Target, a Mur ligase C-terminal domain-containing protein from a Deltaproteobacteria bacterium: MHWACSSWRPRSESGGRKGRRQSRSSVGEPHGVVVIDDFAHHPTAVAGTLAALRLRYPERRLRAVFEPRSNTSRRRVFQEDFCRALASADDVVLAEPFTKASDPIPAEERLDPEQIVAELVRRGVPARLMPGAPAIRDYLVESARSGDVIAVMSNGAFGGLPALVAEALGARPPDG

Starting design, a 73-residue minibinder: DDEESEEMIKLFLEIVKLLRKLGVKRKDITTYGHREGNKPQFGIDFPPYSPSENPYTKEEMKELIEKLKKKLQ

In silico complex, binder last:
Amino acid sequence: MHWACSSWRPRSESGGRKGRRQSRSSVGEPHGVVVIDDFAHHPTAVAGTLAALRLRYPERRLRAVFEPRSNTSRRRVFQEDFCRALASADDVVLAEPFTKASDPIPAEERLDPEQIVAELVRRGVPARLMPGAPAIRDYLVESARSGDVIAVMSNGAFGGLPALVAEALGARPPDG
Amino acid sequence: DDEESEEMIKLFLEIVKLLRKLGVKRKDITTYGHREGNKPQFGIDFPPYSPSENPYTKEEMKELIEKLKKKLQ
Repeated sequence: MHWACSSWRPRSESGGRKGRRQSRSSVGEPHGVVVIDDFAHHPTAVAGTLAALRLRYPERRLRAVFEPRSNTSRRRVFQEDFCRALASADDVVLAEPFTKASDPIPAEERLDPEQIVAELVRRGVPARLMPGAPAIRDYLVESARSGDVIAVMSNGAFGGLPALVAEALGARPPDG
Repeated sequence: DDEESEEMIKLFLEIVKLLRKLGVKRKDITTYGHREGNKPQFGIDFPPYSPSENPYTKEEMKELIEKLKKKLQ
């Protein structure tokens, strides 16, 4: 039985009507971990999501999990803006940027995720670059603490990561 | 301090650069970093090494850089 799980999409859901209580996933308020599934993929949206979560959960550890998947989030020109946005979290997990064999973005114009890790560390924010959703799920489950807020940000499914993390964390004993 | 922090960051980025030049795919590299006090620490996991949560010391990073440069020659 899951003791804590939530998914949050502040703007795109047009919520506020009573018939939408289950539009994405249930939002639990029990002692535990909050998992947010968000489609932020521009630095302004990432910054906004993290700021809103900081206001809503001011005393909890805020963990940002980001998949560079969109044309915006895969480009180097936005790299510094993403660093600034992500730096408001307590720690950051980056997925390897999404690519295809015939990716139209030239290699020299692509976001360099190791430079983001370095810059976040320079700013005092722990950061980790991981190969993809399965590795990230395992890491988040192993490293989770009761009360964490995990914001999973991508413009795609991120390999189902938000649901997989919420399910796995719900199976853990509380305060073990 | 700031000079030590920048040296550690430079070493970290150099290792990643050398791994990519050697053909290690970015998807096969896991990196992480944090500060312990004011000192940055980095970990880098890549084939054929087993994953490790222990950060590299500055000396280990320099040693790894020399090994990687020799492989590129």

The target site combines a helix, bearing Glu114, Val117, Ala118, Val121 and Arg122, with a strand running from Ala127 to Met130. The binder lays its first helix against the target's helix and pairs its first strand with the target's strand. All structures and binding outcomes here are computed predictions, not measurements.

## Step 1: Positions 27 and 42

Binder Lys27 grazes target Glu96 and Pro131, while Phe42 rests on target Ala118 and Val121. What do K27R and F42R do to the starting design?

Result: The pair is predicted to be very damaging, and no reliable binding arrangement emerges. Putting a charge on a nonpolar patch may be the cause.

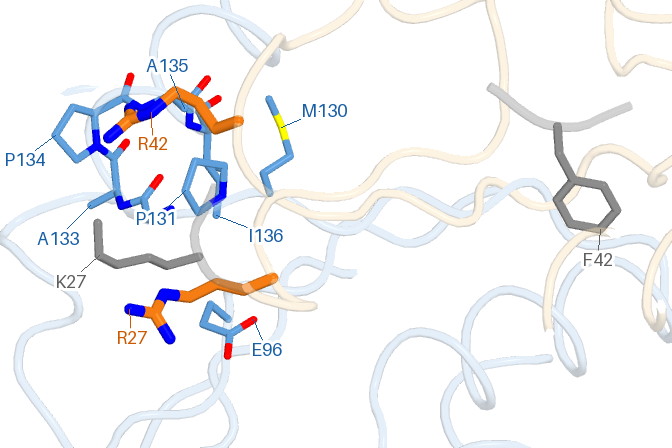
F42R and K27R, laid onto the earlier pose, with target residues including Glu96 and Pro131; old side chains are gray, new ones orange and the target's blue. These views use one predicted model apiece and draw its polar contacts as dashes; the text goes by what most predictions agree on, which may be fewer bonds.

## Step 2: Positions 6, 32, 33 and 35

Binder Glu6 forms a salt bridge with target Arg122, Tyr32 lies against Arg128, Gly33 pairs backbones with Ala127, and Arg35 hydrogen-bonds to the backbone of Val121 and Arg122. How do E6Y, Y32W, G33V and R35E fare?

Result: They come out far behind in the prediction, with no dependable placement. Valine may crowd the strand pairing, and glutamate cannot donate arginine's hydrogen bonds.

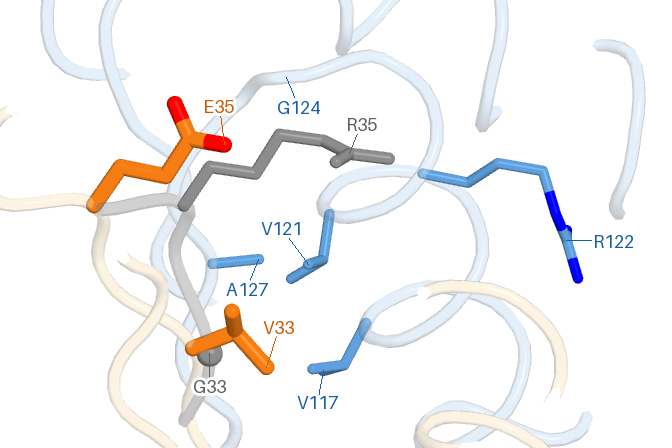
G33V and R35E on the earlier pose, with target Val121, Arg122 and Ala127.

## Step 3: Positions 20 and 32

Binder Arg20 makes salt bridges to target Asp112 and Glu114, and Tyr32 contacts target Arg128. What follows from R20Y and Y32K?

Result: The prediction puts this variant far behind and cannot place it reliably. Lysine may repel target Arg128, where a ring could lie flat against it.

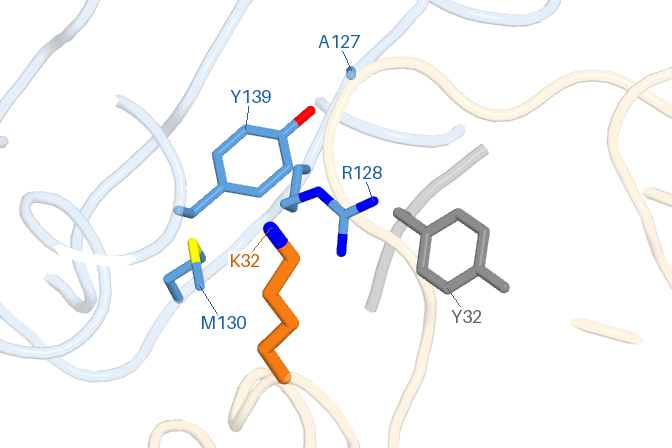
Y32K on the earlier pose, with target Arg128 and Met130.

## Step 4: Positions 12 and 20

Binder Phe12 covers target Glu114, Val117 and Ala118, while Arg20 pairs with Asp112 and Glu114. What happens with F12N and R20N?

Result: Heavy damage is predicted, and the complex is uncertain. Small, polar asparagine probably cannot replace the ring's hydrophobic packing.

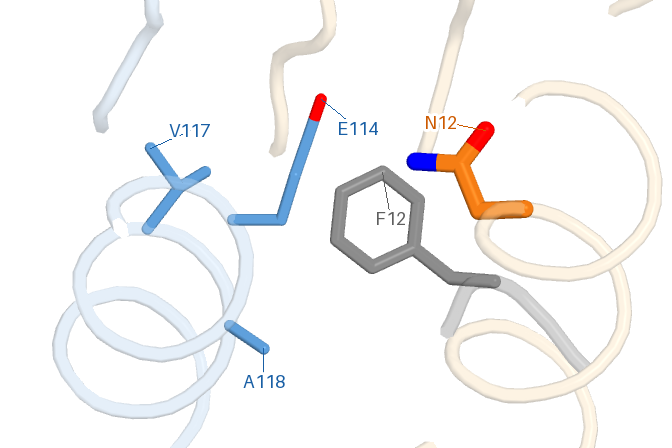
F12N with target Glu114, Val117 and Ala118.

## Step 5: Positions 30 and 35

Binder Thr30 brushes target Arg128 through Pro131, and Arg35 bonds to the backbone at the target helix's end. What is the effect of T30A and R35E?

Result: This design falls far behind in the prediction, without a convincing fit. R35E is again a suspect, since the exposed carbonyls ending a helix suit positive charge.

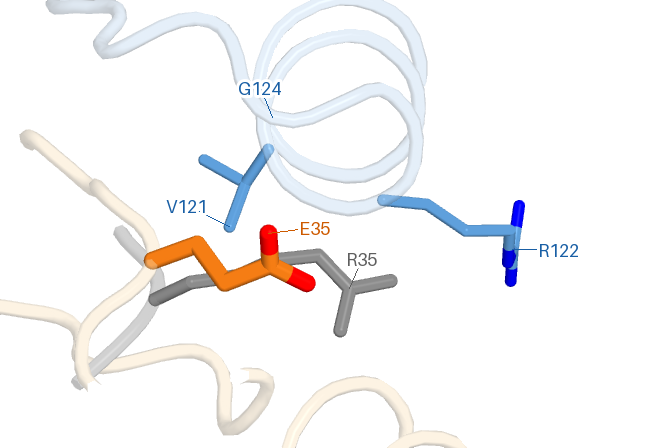
R35E with target Val121, Arg122 and Gly124.

## Step 6: Positions 6, 12, 33 and 53

Binder Glu6 pairs with target Arg122, Phe12 sits on the target helix, Gly33 bonds to Ala127, and Glu53 has no lasting contact. How do E6D, F12L, G33K and E53D perform?

Result: Together they are predicted to be severely damaging, leaving no trustworthy complex. Lysine, like valine, may not fit in glycine's place.

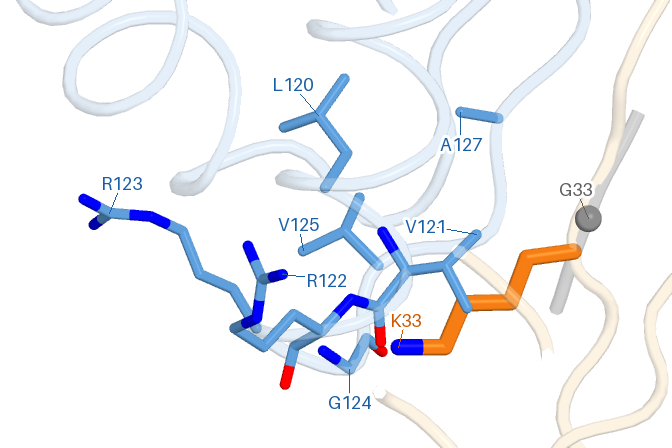
G33K on the earlier pose, with target Val121, Val125 and Ala127.

## Step 7: Positions 16, 20, 26 and 27

Binder Val16, Arg20 and Arg26 all meet target Glu114, the arginines through salt bridges, and Lys27 skims Glu96. What comes of V16H, R20V, R26E and K27I?

Result: The variant lands far behind in the prediction, its position unresolved. Removing three positive charges and adding a negative one likely suits this acidic patch poorly.

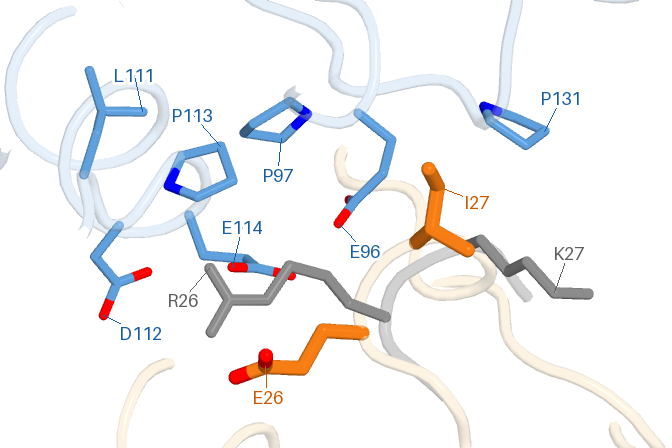
R26E and K27I on the earlier pose, with target Glu96, Asp112 and Glu114.

## Step 8: Positions 6, 13, 26 and 42

Binder Glu6 pairs with target Arg122, Leu13 contacts Glu114, Gln115 and Ala118, Arg26 touches Glu96, Pro113 and Glu114, and Phe42 covers Ala118 and Val121. What about E6G, L13I, R26E and F42Y?

Result: These are predicted to be highly damaging, with no credible docking. Glutamate at 26 may be repelled by the target's acids, though the other replacements could contribute.

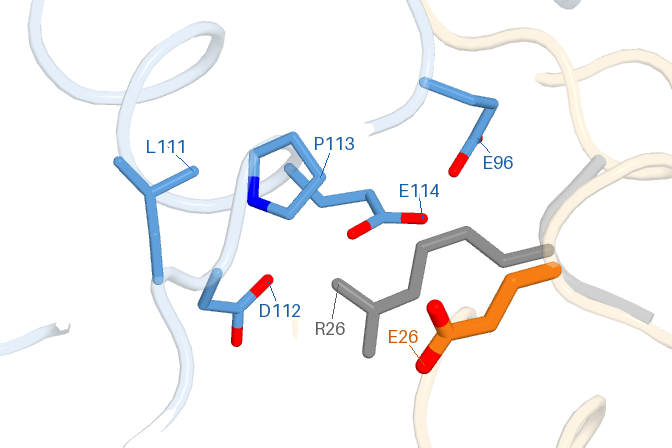
R26E with target Glu96, Pro113 and Glu114.

## Step 9: Positions 26 and 35

Binder Arg26 has a salt bridge to target Glu114, and Arg35 bonds to the backbone of Val121 and Arg122. What do R26A and R35K bring?

Result: The pair comes out ahead in the prediction and becomes the running best. Binder Ala26 touches only target Glu96, Lys35 keeps the backbone bond to Arg122, and Thr31 gains a hydrogen bond to Glu114. Removing the bulky arginine may free Glu114 for this new partner.

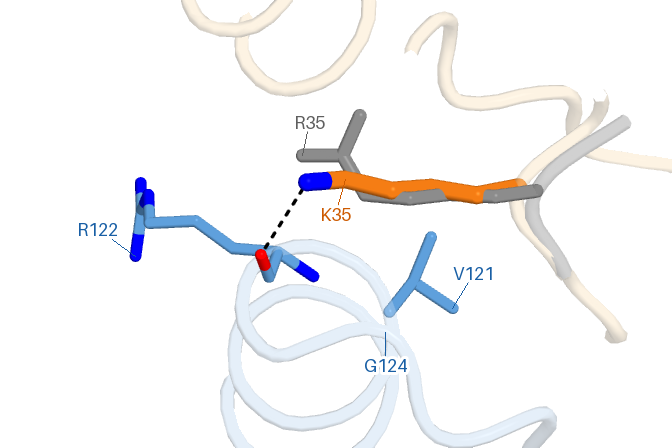
R35K with target Val121, Arg122 and Gly124.

## Step 10: Positions 32 and 34

Binder Tyr32 leans on target Arg128, and His34 on target Pro126. How do Y32F and H34Y compare?

Result: They are predicted to be advantageous and join the running best. Both rings keep their partners, and binder Arg20 regains a salt bridge to target Asp112. Tyrosine may cover the proline better, but neither replacement is tested alone.

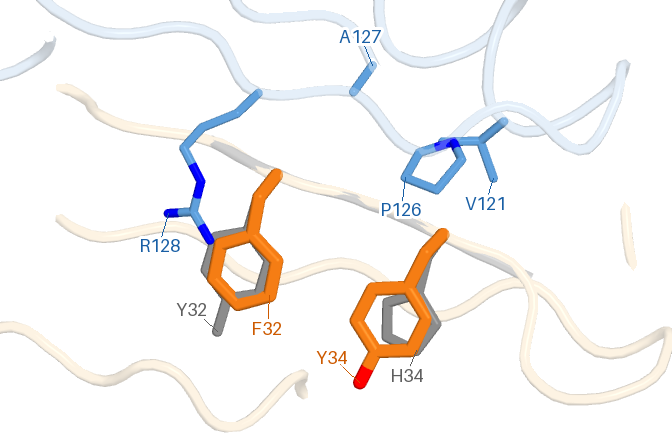
Y32F and H34Y with target Pro126 and Arg128.

## Step 11: Positions 20, 26, 27 and 29

Binder Arg20 pairs with target Asp112, Ala26 contacts Glu96, and Lys27 and Ile29 graze Pro131 and Leu129 respectively. Where do R20K, A26G, K27V and I29V lead?

Result: Far behind in the prediction, with no reliable complex. The contacts offer little explanation, though the binder's loop may change shape.

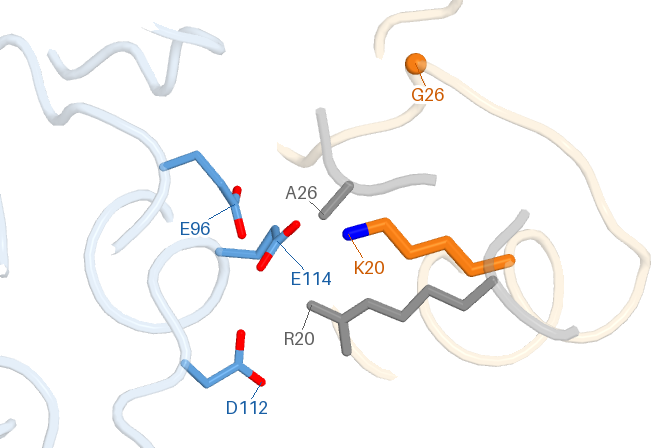
R20K and A26G on the earlier pose, with target Glu96, Asp112 and Glu114.

## Step 12: Positions 20, 30, 45 and 58

Binder Arg20 pairs with target Asp112, Thr30 brushes the target strand, and Asp45 and Lys58 make no stable contact. What do R20K, T30S, D45N and K58L change?

Result: This set comes out ahead in the prediction, and all four enter the running best. Binder Ser30 still touches the target lightly, while Lys20, Asn45 and Leu58 have no steady partner. The contacts do not explain the gain, but the Asp112 salt bridge appears dispensable.

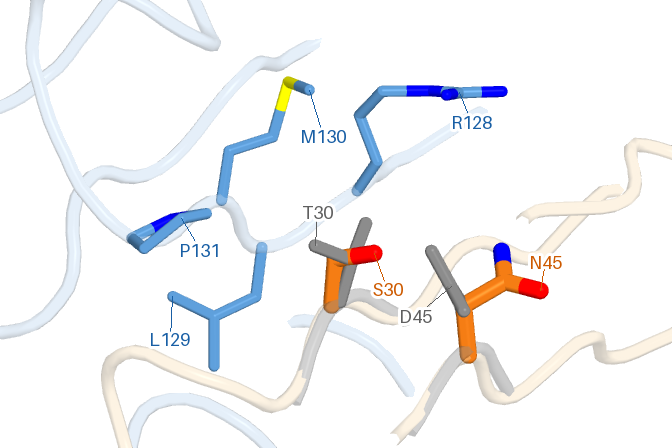
T30S and D45N with target Arg128 through Pro131.

## Step 13: Positions 9 and 35

Binder Ile9 rests on target Arg122, while Lys35 contacts Val121 and Arg122 and bonds to the latter's backbone. How do I9A and K35F turn out?

Result: The prediction finds them very damaging. Binder Ala9 loses contact and Phe35 touches only target Val121. Binder Glu6 and Ala26 also lose their partners. Giving up the whole hold on target Arg122 is the likely cost.

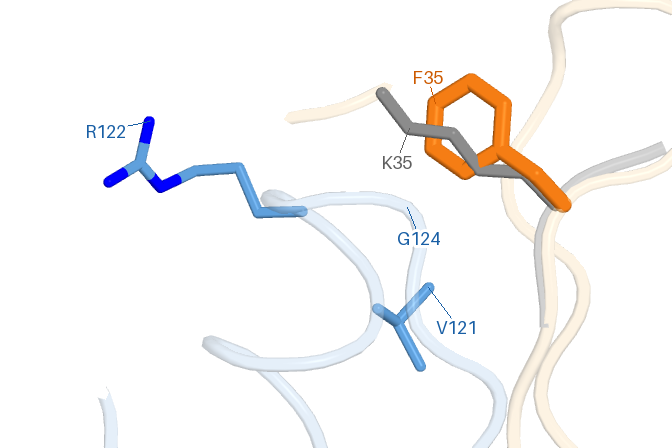
K35F with target Val121, Arg122 and Gly124.

## Step 14: Positions 9, 13, 35 and 42

Binder Ile9 and Lys35 hold target Arg122, while Leu13 and Phe42 both meet Ala118. What is the effect of I9F, L13M, K35M and F42W?

Result: The design comes out far behind in the prediction. Binder Phe9 shifts to target Ala118, Met13 loses Ala118, Met35 touches only Val121, and Phe12 loses Val117, although Trp42 keeps the old contacts. Larger rings may disturb the packing, and methionine cannot make lysine's hydrogen bond.

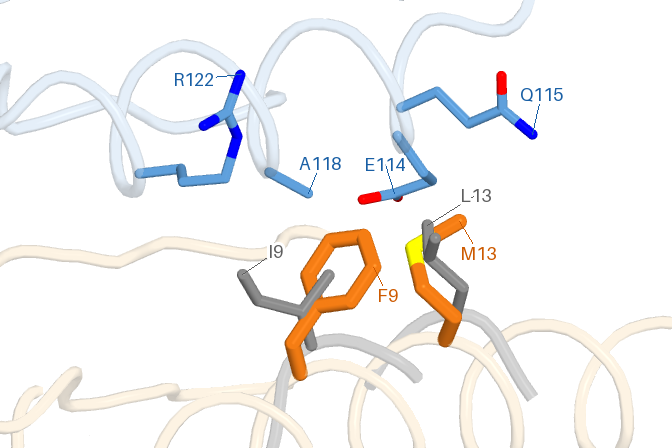
L13M and I9F with target Glu114, Gln115, Ala118 and Arg122.

## Step 15: Positions 6 and 26

Binder Glu6 forms a salt bridge with target Arg122, and Ala26 contacts Glu96. What happens with E6M and A26G?

Result: They are predicted to be tolerated, with no clear change, so the running best stays. Both new residues only graze their partners, and binder Lys35 loses target Val121. Binder Asp1 takes over the salt bridge to Arg122, perhaps compensating. With R20K and A26G each accepted elsewhere, suspicion in step 11 shifts toward K27V and I29V.

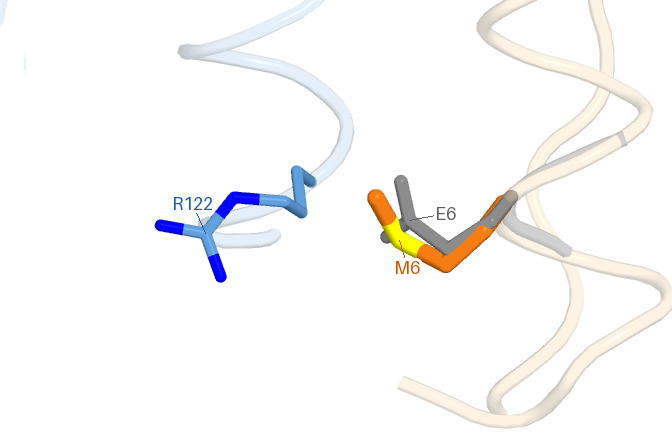
E6M with target Arg122.

## What the predictions favor

The best design overall comes from step 12: DDEESEEMIKLFLEIVKLLKKLGVKAKDISTFGYKEGNKPQFGINFPPYSPSENPYTLEEMKELIEKLKKKLQ

It carries R20K, R26A, T30S, Y32F, H34Y, R35K, D45N and K58L, and comes out far ahead of the start in the prediction. Its interface is modeled with confidence and includes a salt bridge from binder Glu53 to target Arg128.

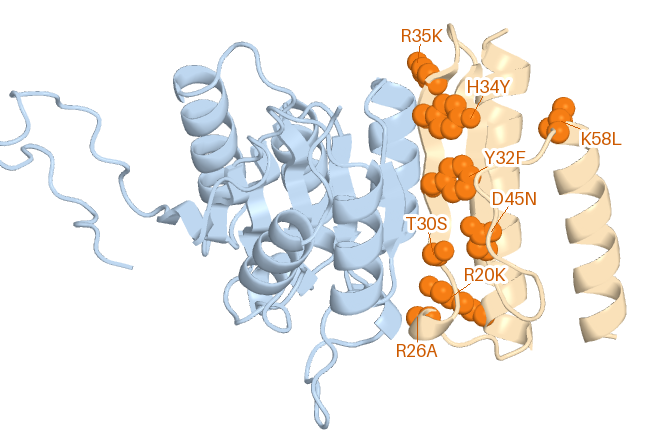
The final complex, with the target pale blue, the binder pale orange and side chains that differ from the start as orange spheres.

Because replacements always come in groups, single-position preferences remain inferences. The predictions favor a hydrophobic binder face of Ile9, Phe12, Leu13, Val16 and Phe42 against the target helix. Along the binder's strand, they favor backbone pairing from Thr31 and Gly33 to target Leu129 and Ala127, with Thr31 also bonding to Glu114. Aromatic rings at binder positions 32 and 34 suit target Arg128 and Pro126. Lysine or arginine at 35 supplies a hydrogen bond to the target helix's end, and a small residue works at 26. The original salt bridges from positions 6, 20 and 26 appear replaceable.

The predictions argue against acids at binder positions 26 and 35, nonpolar residues at 35, bulk at 33, lysine at 32, and polar or oversized residues in the hydrophobic face.